Student: The target is proteasome subunit beta type-3 from Mesangiospermae: MSIFEYNGSAVVAMVGKNCFAIASDRRLGVQLQTVATDFQRVFKIHDKLYIGLSGLATDAQTLYQRLVFRHKLYQLREERDMKPQTFASLVSALLYEKRFGPYFCQPVIAGLGEDNEPFICTMDCIGAKELAKDFVVSGTASESLYGACESMYKPNMEPEELFETISQALQSSVDRDCLSGWGGFVLLVTPTEVKECVIKGRMD

The starting minibinder is: DHLLRRAIRRMERLNRRNERINARLARYYGRRERENAGDMKRVAEIEKERLDDMIYHENAAFRQLDQAIADYKAAKRAQ

Folding the sequences together gives this model.
Amino acid sequence: MSIFEYNGSAVVAMVGKNCFAIASDRRLGVQLQTVATDFQRVFKIHDKLYIGLSGLATDAQTLYQRLVFRHKLYQLREERDMKPQTFASLVSALLYEKRFGPYFCQPVIAGLGEDNEPFICTMDCIGAKELAKDFVVSGTASESLYGACESMYKPNMEPEELFETISQALQSSVDRDCLSGWGGFVLLVTPTEVKECVIKGRMD
Amino acid sequence: DHLLRRAIRRMERLNRRNERINARLARYYGRRERENAGDMKRVAEIEKERLDDMIYHENAAFRQLDQAIADYKAAKRAQ
């Protein structure tokens, strides 16, 4: 079992028409032992920008702290929010800084840029960016997530359809991964609203 | 300004502390994975408590930083 599988995780982001969605499972494990089912992996950077962090939970939390700290200083100095592309470059730089002893996590970035243009991006643990126009995935369920997204995704989805699509993709994929699941968290962001939902797992 | 600089230094110190701890834990996780024996439930509970402690201290430092930023902005507007 690799260090990327130690805690387990599933993260996915999708773009729609002037909106995005980002979702994760809620399991925190130590190898096969589940220790929490309400674990947060999707974090707010600002009103139109979110990050999902898969991989080793302690590294993810430390990276999250650094990113929020750097963003708060940026907001103070520049008197504006970072654009998604700028934030993605910051994440990439922080990961690359540690390339010889990396944070063992693989982030997913989702946000709205200029004119509410949706942006999504994922990275490996040393900051190599992968940009996509439709969806990005990470975590122990990533192969199943990718397959579900390929099957279900349609371009230019309206917010309601996007929310349903990402929810179904997450649920179907975590059901096939013993290291992720136990419910999910789904977030939809449009120019005027943020909608979130906790999906309860059937963990009888 | 002084309160803001203090809050920033707290965040920086916390980050360095967490990185040192995480580096030691990563080596421990690698060794324990190979030795995978013993009471995994107790180990898992201890690791959960350590993560919760990290989150608690990070949130406390952010509250101090947020307050210091708000005070700094209010002072600048009053001038």
């Amino acid at each position: 079992m690799s260090i990327f599988e130690y805690n387990g995780s599933a993260v996915v982001a999708m773009v729609g028409k002037n909106c995005f969605a980002i979702a994760s499972d809620r399991r925190l494990g130590v190898q096969l032992q589940t220790v929490a089912t309400d674990f947060q992996r999707v974090f707010k950077i600002h009103d139109k920008l979110y990050i999902g962090l898969s991989g080793l939970a302690t590294d993810a939390q430390t990276l999250y702290q650094r990113l929020v700290f750097r963003h708060k200083l940026y907001q103070l100095r520049e008197e504006r929010d970072m654009k998604p592309q700028t934030f993605a470059s910051l994440v990439s730089a922080l990961l690359y800084e540690k390339r010889f002893g990396p944070y063992f996590c693989q982030p997913v970035i989702a946000g709205l840029g200029e004119d509410n243009e949706p942006f999504i991006c994922t990275m490996d643990c040393i900051g190599a960016k992968e940009l996509a126009k439709d969806f990005v995935v990470s975590g122990t369920a990533s192969e199943s997530l990718y397959g579900a997204c390929e099957s279900m995704y349609k371009p230019n989805m309206e917010p309601e359809e996007l929310f349903e699509t990402i929810s179904q993709a997450l649920q179907s994929s975590v059901d096939r991964d013993c290291l992720s699941g136990w419910g999910g968290f789904v977030l939809l962001v449009t120019p005027t609203e943020v909608k979130e939902c906790v999906i309860k797992g059937r963990m009888d | 300004d002084h309160l803001l600089r203090r809050a920033i230094r707290r965040m920086e110190r916390l980050n360095r502390r967490n990185e040192r701890i995480n580096a030691r834990l990563a080596r421990y996780y690698g060794r324990r994975e190979r030795e995978n024996a013993g009471d995994m439930k107790r180990v898992a509970e201890i690791e959960k408590e350590r993560l919760d402690d990290m989150i608690y201290h990070e949130n406390a430092a952010f509250r101090q930083l947020d307050q210091a930023i708000a005070d700094y902005k209010a002072a600048k507007r009053a001038q």

Tutor: All structures and effects here come from comparing computed models of the interface, not from measurements.

Student: The first round pairs p.Leu51Trp with p.Lys73Leu. Binder Leu51 touches target Leu28, Phe39, Ala57 and Thr58, and binder Lys73 touches target Leu76. What's the likely effect?

Tutor: A predicted loss in binding. Leu73 keeps its contact, while Trp51 trades target Leu28 for Gln61. The large ring may fit poorly, though either mutation could be responsible.

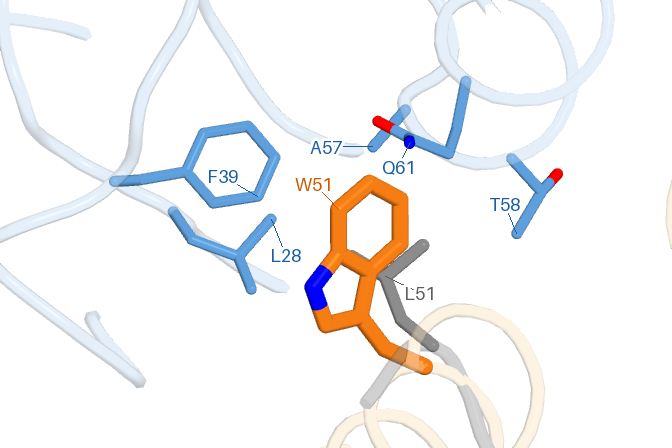
p.Leu51Trp beside target Leu28, Phe39 and Gln61, with the old side chain gray, the new one orange and target residues blue. These views use one predicted model apiece and draw its polar contacts as dashes; the text goes by what most predictions agree on, which may be fewer bonds.

Student: Is p.Leu51Met with p.Phe62Trp worth synthesizing for tighter predicted binding? Leu51 sits as before, and Phe62 lies against target Gln65, Val68, Phe69 and Lys72.

Tutor: No, it is predicted to bind far worse. Met51 also loses target Leu28. Trp62 hydrogen-bonds to target Gln65, but binder Met11 and Asn15 lose their bonds there, so the bigger ring may displace useful partners.

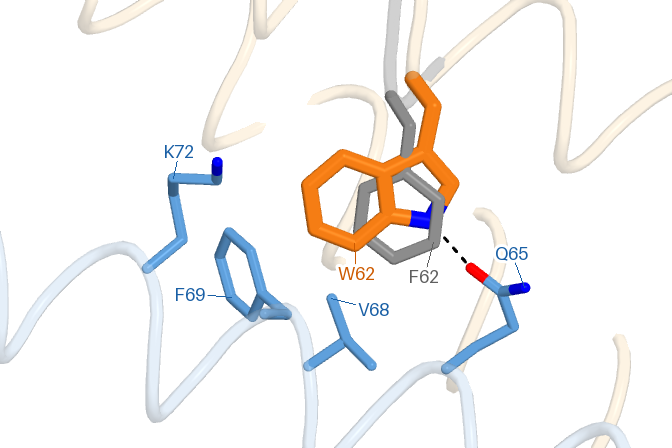
p.Phe62Trp among target Gln65, Val68, Phe69 and Lys72.

Student: Glu47, on the binder's second helix, hydrogen-bonds to target Tyr6 and touches Val30; Arg50 has no steady contact. True or false: p.Glu47Phe with p.Arg50Trp is predicted to favor binding.

Tutor: True, as modelled, and this becomes the parent sequence. Phe47 meets target Tyr6, Asn7, Val30, Leu56, Ala57 and Thr58, while Trp50 finds no steady partner. This partly hydrophobic patch plausibly prefers a ring to a charge, though the mutations aren't separated.

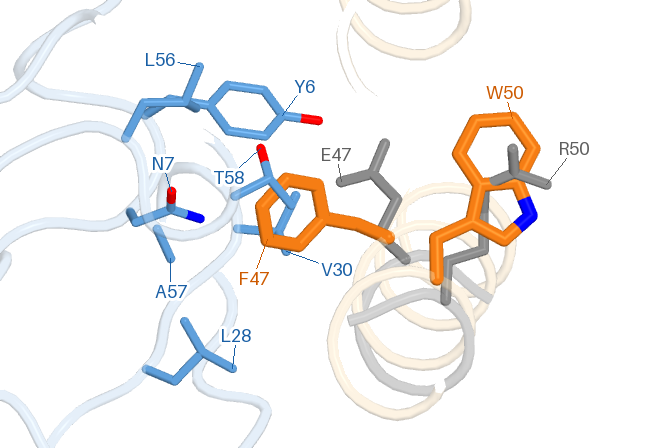
p.Glu47Phe and p.Arg50Trp, with target Tyr6, Val30, Leu56 and Thr58.

Student: Met11 touches target Phe69 and Gln65, bonding to the latter through its backbone, and Lys41 grazes target Gln33. Is p.Met11Ile with p.Lys41Arg predicted to bind less well than the parent sequence?

Tutor: No, about as well in the prediction, so neither is kept. Ile11 retains the backbone bond and target Phe69, and Arg41 stays peripheral. Both swaps conserve the chemistry.

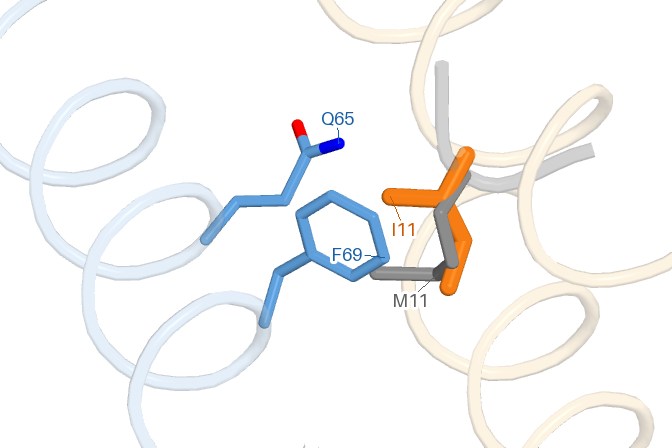
p.Met11Ile beside target Gln65 and Phe69.

Student: Glu19 forms a salt bridge with target Lys98 and a hydrogen bond with Tyr103; Asp66 bridges to target Lys72. Is weaker binding expected from p.Glu19Gln with p.Asp66Ser?

Tutor: Yes, weaker binding is predicted. Gln19 hardly reaches its partners, and Ser66 offers target Lys72 only a hydrogen bond. Losing charge pairs probably hurts, but their shares are unknown.

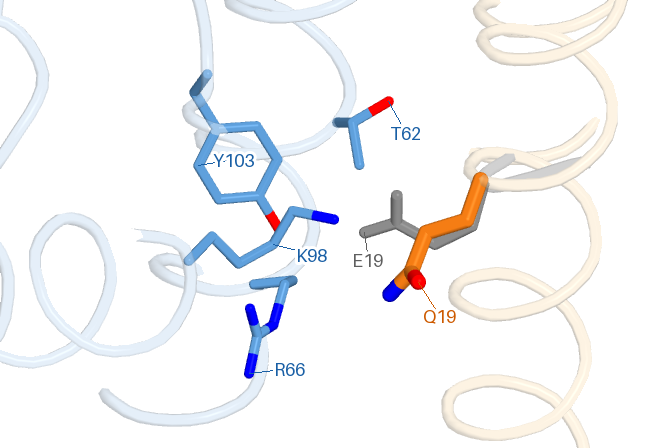
p.Glu19Gln with target Arg66, Lys98 and Tyr103.

Student: Ile55 rests against target Gln61. Any predicted binding penalty from p.Ile55Leu?

Tutor: Yes, a predicted penalty. Leu55 only brushes target Gln61, and binder Met54 loses that contact too. The two side chains are isomers, so shape seems to matter here.

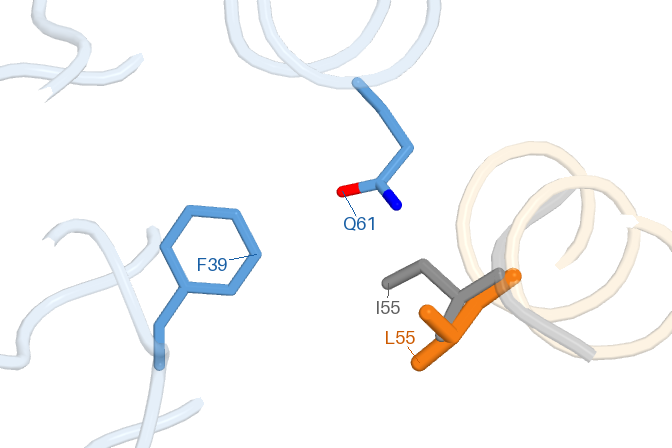
p.Ile55Leu near target Phe39 and Gln61.

Student: Leu14 skims target Gln65, and Phe47 fills the patch around target Tyr6. What's the likely effect of p.Leu14Ile with p.Phe47Tyr?

Tutor: A predicted gain, giving a new parent sequence. Ile14 remains marginal, whereas Tyr47 hydrogen-bonds to target Asn7 and Thr58 and to the backbone of Ala57 and Thr58. Its hydroxyl plausibly satisfies polar groups beside the ring, although Ile14 may contribute.

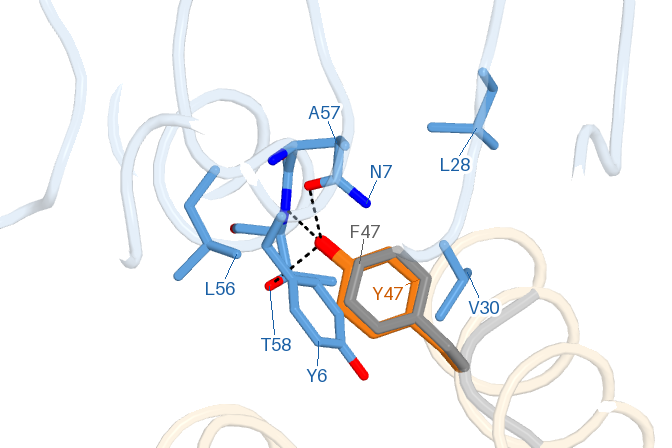
p.Phe47Tyr among target Tyr6, Asn7, Ala57 and Thr58.

Student: Ile14 has little contact with target Gln65, as does binder Arg31 with target Gln31. Is p.Ile14Leu with p.Arg31Ile worth making?

Tutor: No, the model has it binding worse. Leu14 stays marginal and Ile31 reaches target Tyr6 and Leu56, but binder Ala44 loses target Gln33 and binder Lys48 loses target Leu28. The new contacts may come at the cost of the second helix's fit.

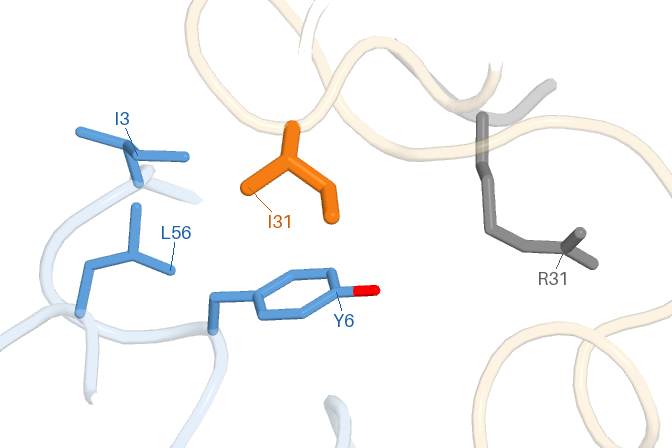
p.Arg31Ile near target Ile3, Tyr6 and Leu56, with the old binder laid onto the new pose.

Student: Met40 has no lasting target contact. True or false: p.Met40Leu is expected to favor binding.

Tutor: False; predicted binding is essentially unaffected, and the parent sequence stays. Leu40 touches target Gln31, but a polar loop residue probably offers leucine little.

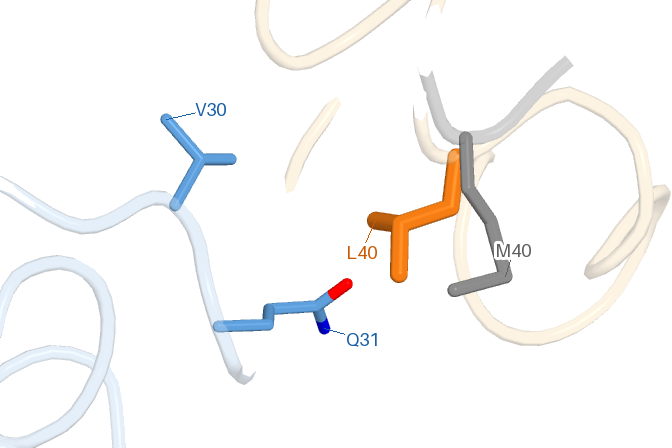
p.Met40Leu beside target Val30 and Gln31.

Student: Tyr29 touches target Ile3, Tyr6 and Leu56 and hydrogen-bonds to Thr58. Glu58 hydrogen-bonds to target Gln61 and touches Gln65. Is p.Tyr29Met with p.Glu58Ser modelled as binding less well?

Tutor: Yes, less well by prediction. Met29 keeps only target Tyr6, and Ser58 only target Gln65. Each gives up packing and a hydrogen bond, so either could explain it.

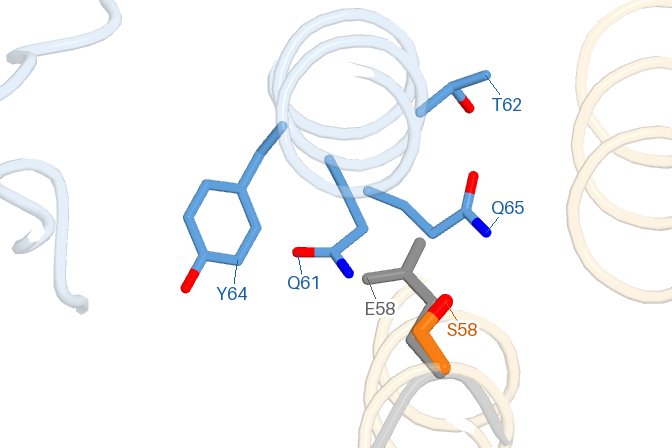
p.Glu58Ser with target Gln61 and Gln65.

Student: Trp50 has no stable partner, and Glu58 has its bond to target Gln61. Is weaker binding predicted for p.Trp50Glu with p.Glu58Gly?

Tutor: No, comparable binding is expected, and neither is adopted. Glu50 makes no steady contact and Gly58 scarcely meets target Gln65, while binder Asn18 and Met54 gain bonds to that glutamine. Neither Trp50 nor Glu58 looks essential, which shifts suspicion for the previous round toward p.Tyr29Met.

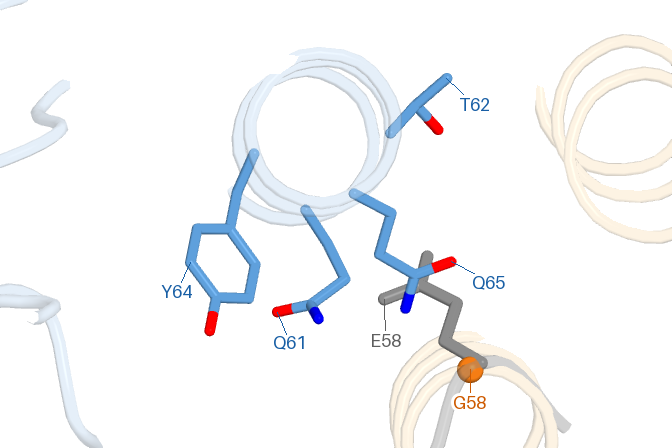
p.Glu58Gly with target Gln61 and Gln65.

Student: Tyr47 has its network around target Asn7 and Thr58, and Leu51 touches target Leu28, Phe39, Ala57, Thr58 and Gln61. Any penalty from p.Tyr47Trp with p.Leu51Ile?

Tutor: Yes, a computed penalty. Trp47 hydrogen-bonds to target Tyr6 but forfeits the hydroxyl's network, and Ile51 loses target Ala57 and Gln61. Both positions may need a precise fit as well as hydrophobicity.

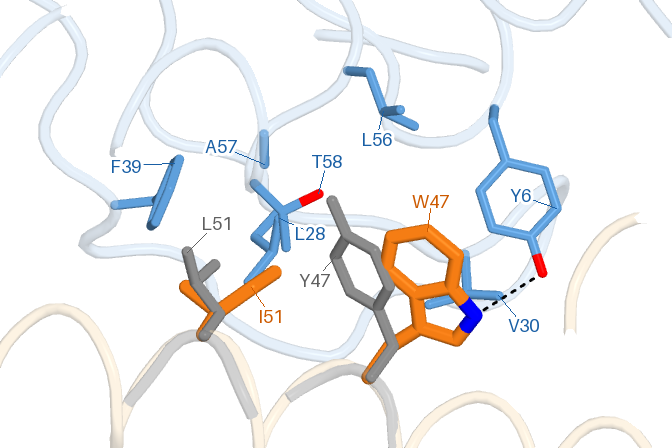
p.Tyr47Trp and p.Leu51Ile among target Tyr6, Leu28, Phe39 and Thr58.

Student: Ile14 grazes target Gln65, and Ile55 leans on target Gln61. What's the likely effect of p.Ile14Met with p.Ile55Val?

Tutor: A large predicted loss. Met14 now lies against target Gln65, and Val55 still touches target Gln61, so the contacts don't explain it.

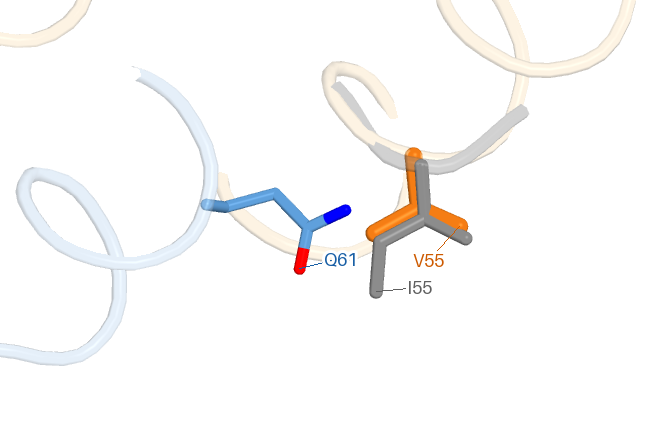
p.Ile55Val beside target Gln61.

Student: Glu12 lies against target Phe69. Is p.Glu12Asp worth synthesizing?

Tutor: Probably not; modelled binding looks unchanged, so Glu12 stays. The shorter Asp12 hardly reaches the ring, suggesting this contact matters little.

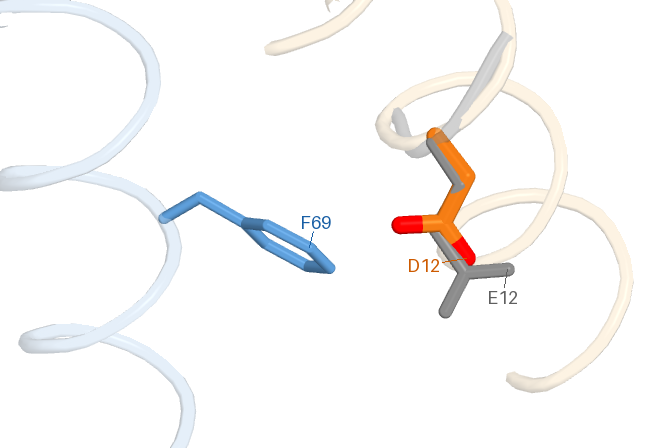
p.Glu12Asp beside target Phe69.

Student: Leu25 touches target Thr58, and binder Glu58 contacts target Gln61 and Gln65. True or false: p.Leu25Ser with p.Glu58Ser is expected to favor binding.

Tutor: False; it is predicted to disfavor binding strongly. Ser25 hydrogen-bonds to target Thr58, and Ser58 nearly loses both glutamines. Since glycine was tolerated at binder position 58, lost leucine packing is the likelier cause, though serine at 58 isn't cleared.

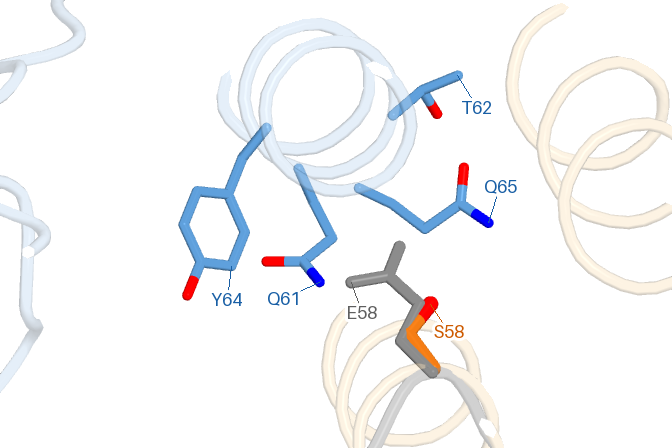
p.Glu58Ser near target Gln61, Tyr64 and Gln65.

Student: Glu33, on the binder's first helix, has no steady contact in the parent sequence. Is p.Glu33Met expected to bind less well?

Tutor: No, it is predicted to bind better and becomes the parent sequence. Met33 only brushes target Tyr6, too little to explain the gain. Farther along, binder Ile8 exchanges target Phe69 for Arg77, and binder Met11 exchanges target Gln65 for Lys72 and Leu73, so the helix may settle differently.

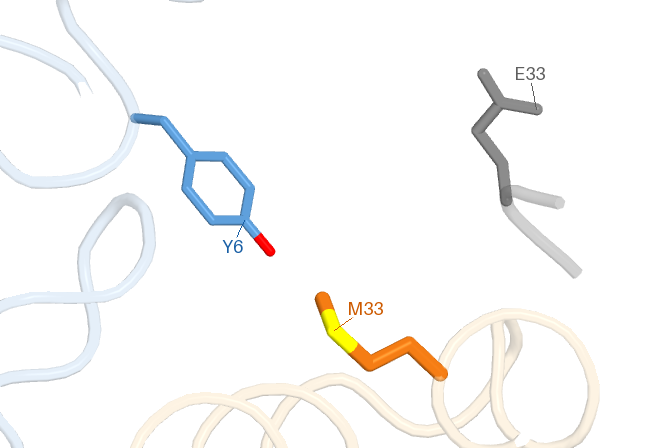
p.Glu33Met near target Tyr6, with the old binder laid onto the new pose.

Student: Glu58 still bonds to target Gln61, and Ala61 in the binder lacks a steady partner. Is weaker binding expected from p.Glu58Met with p.Ala61Ser?

Tutor: No, similar binding is predicted, and the parent sequence stands. Met58 lies against target Tyr64 and Gln65, while Ser61 remains unengaged. Packing may offset the lost hydrogen bond.

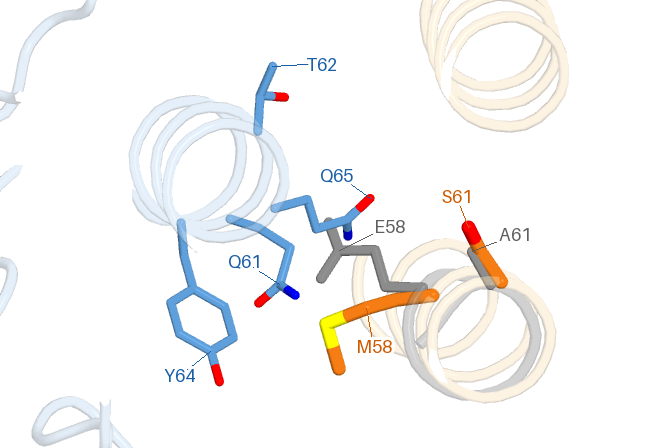
p.Glu58Met and p.Ala61Ser near target Gln61, Tyr64 and Gln65.

Student: Glu19 now only skims target Arg66, and Glu58 is as before. Any penalty from p.Glu19Phe with p.Glu58Gln?

Tutor: None predicted, and no bonus either, so neither is kept. Phe19 meets target Thr62, Gln65 and Arg66, and Gln58 retains only target Gln65. Glu19 has already lost its salt bridge in this parent sequence, perhaps making it easier to replace.

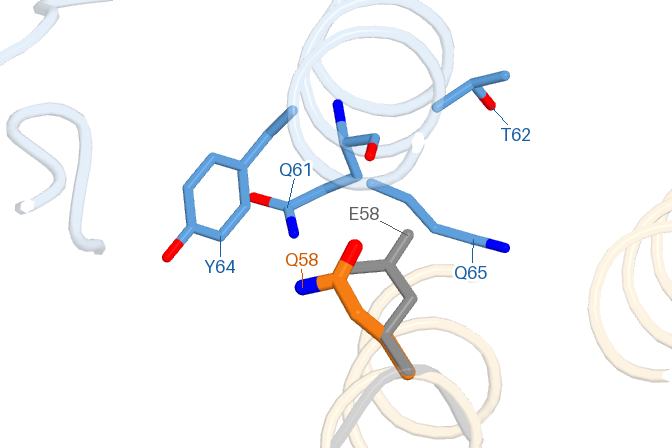
p.Glu58Gln with target Gln61 and Gln65.

Student: Which design is best overall?

Tutor: The one carrying p.Leu14Ile, p.Glu33Met, p.Glu47Tyr and p.Arg50Trp, with a confidently modelled interface and far better predicted binding than the start: DHLLRRAIRRMERINRRNERINARLARYYGRRMRENAGDMKRVAEIYKEWLDDMIYHENAAFRQLDQAIADYKAAKRAQ

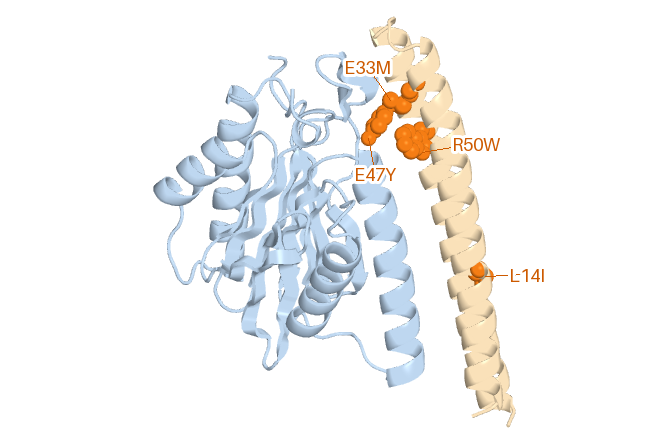
The final complex, with the target pale blue, the binder pale orange and side chains that differ from the start as orange spheres.

Student: What does this target want from a binder?

Tutor: The predictions favor a second helix anchored by Tyr47, whose ring covers target Tyr6 and Val30 while its hydroxyl can bond around Asn7 and Thr58. They favor Leu51 against target Leu28 and Phe39, and Ile55 against target Gln61. Farther on, binder Phe62, Leu65 and Ile69 supply hydrophobic contact along the target helix from Tyr64 to Leu76, with binder Asp66 pairing with target Lys72.

On the first helix they favor Met33 over glutamate, and keeping Ile14, Leu25 and Tyr29. Binder positions 12, 40, 50 and 58 look more tolerant. The predictions disfavor leucine or valine at 55, tryptophan at 47 or 62, replacing Leu51, and serine at 25, 58 or 66, although only leucine at 55 is judged alone.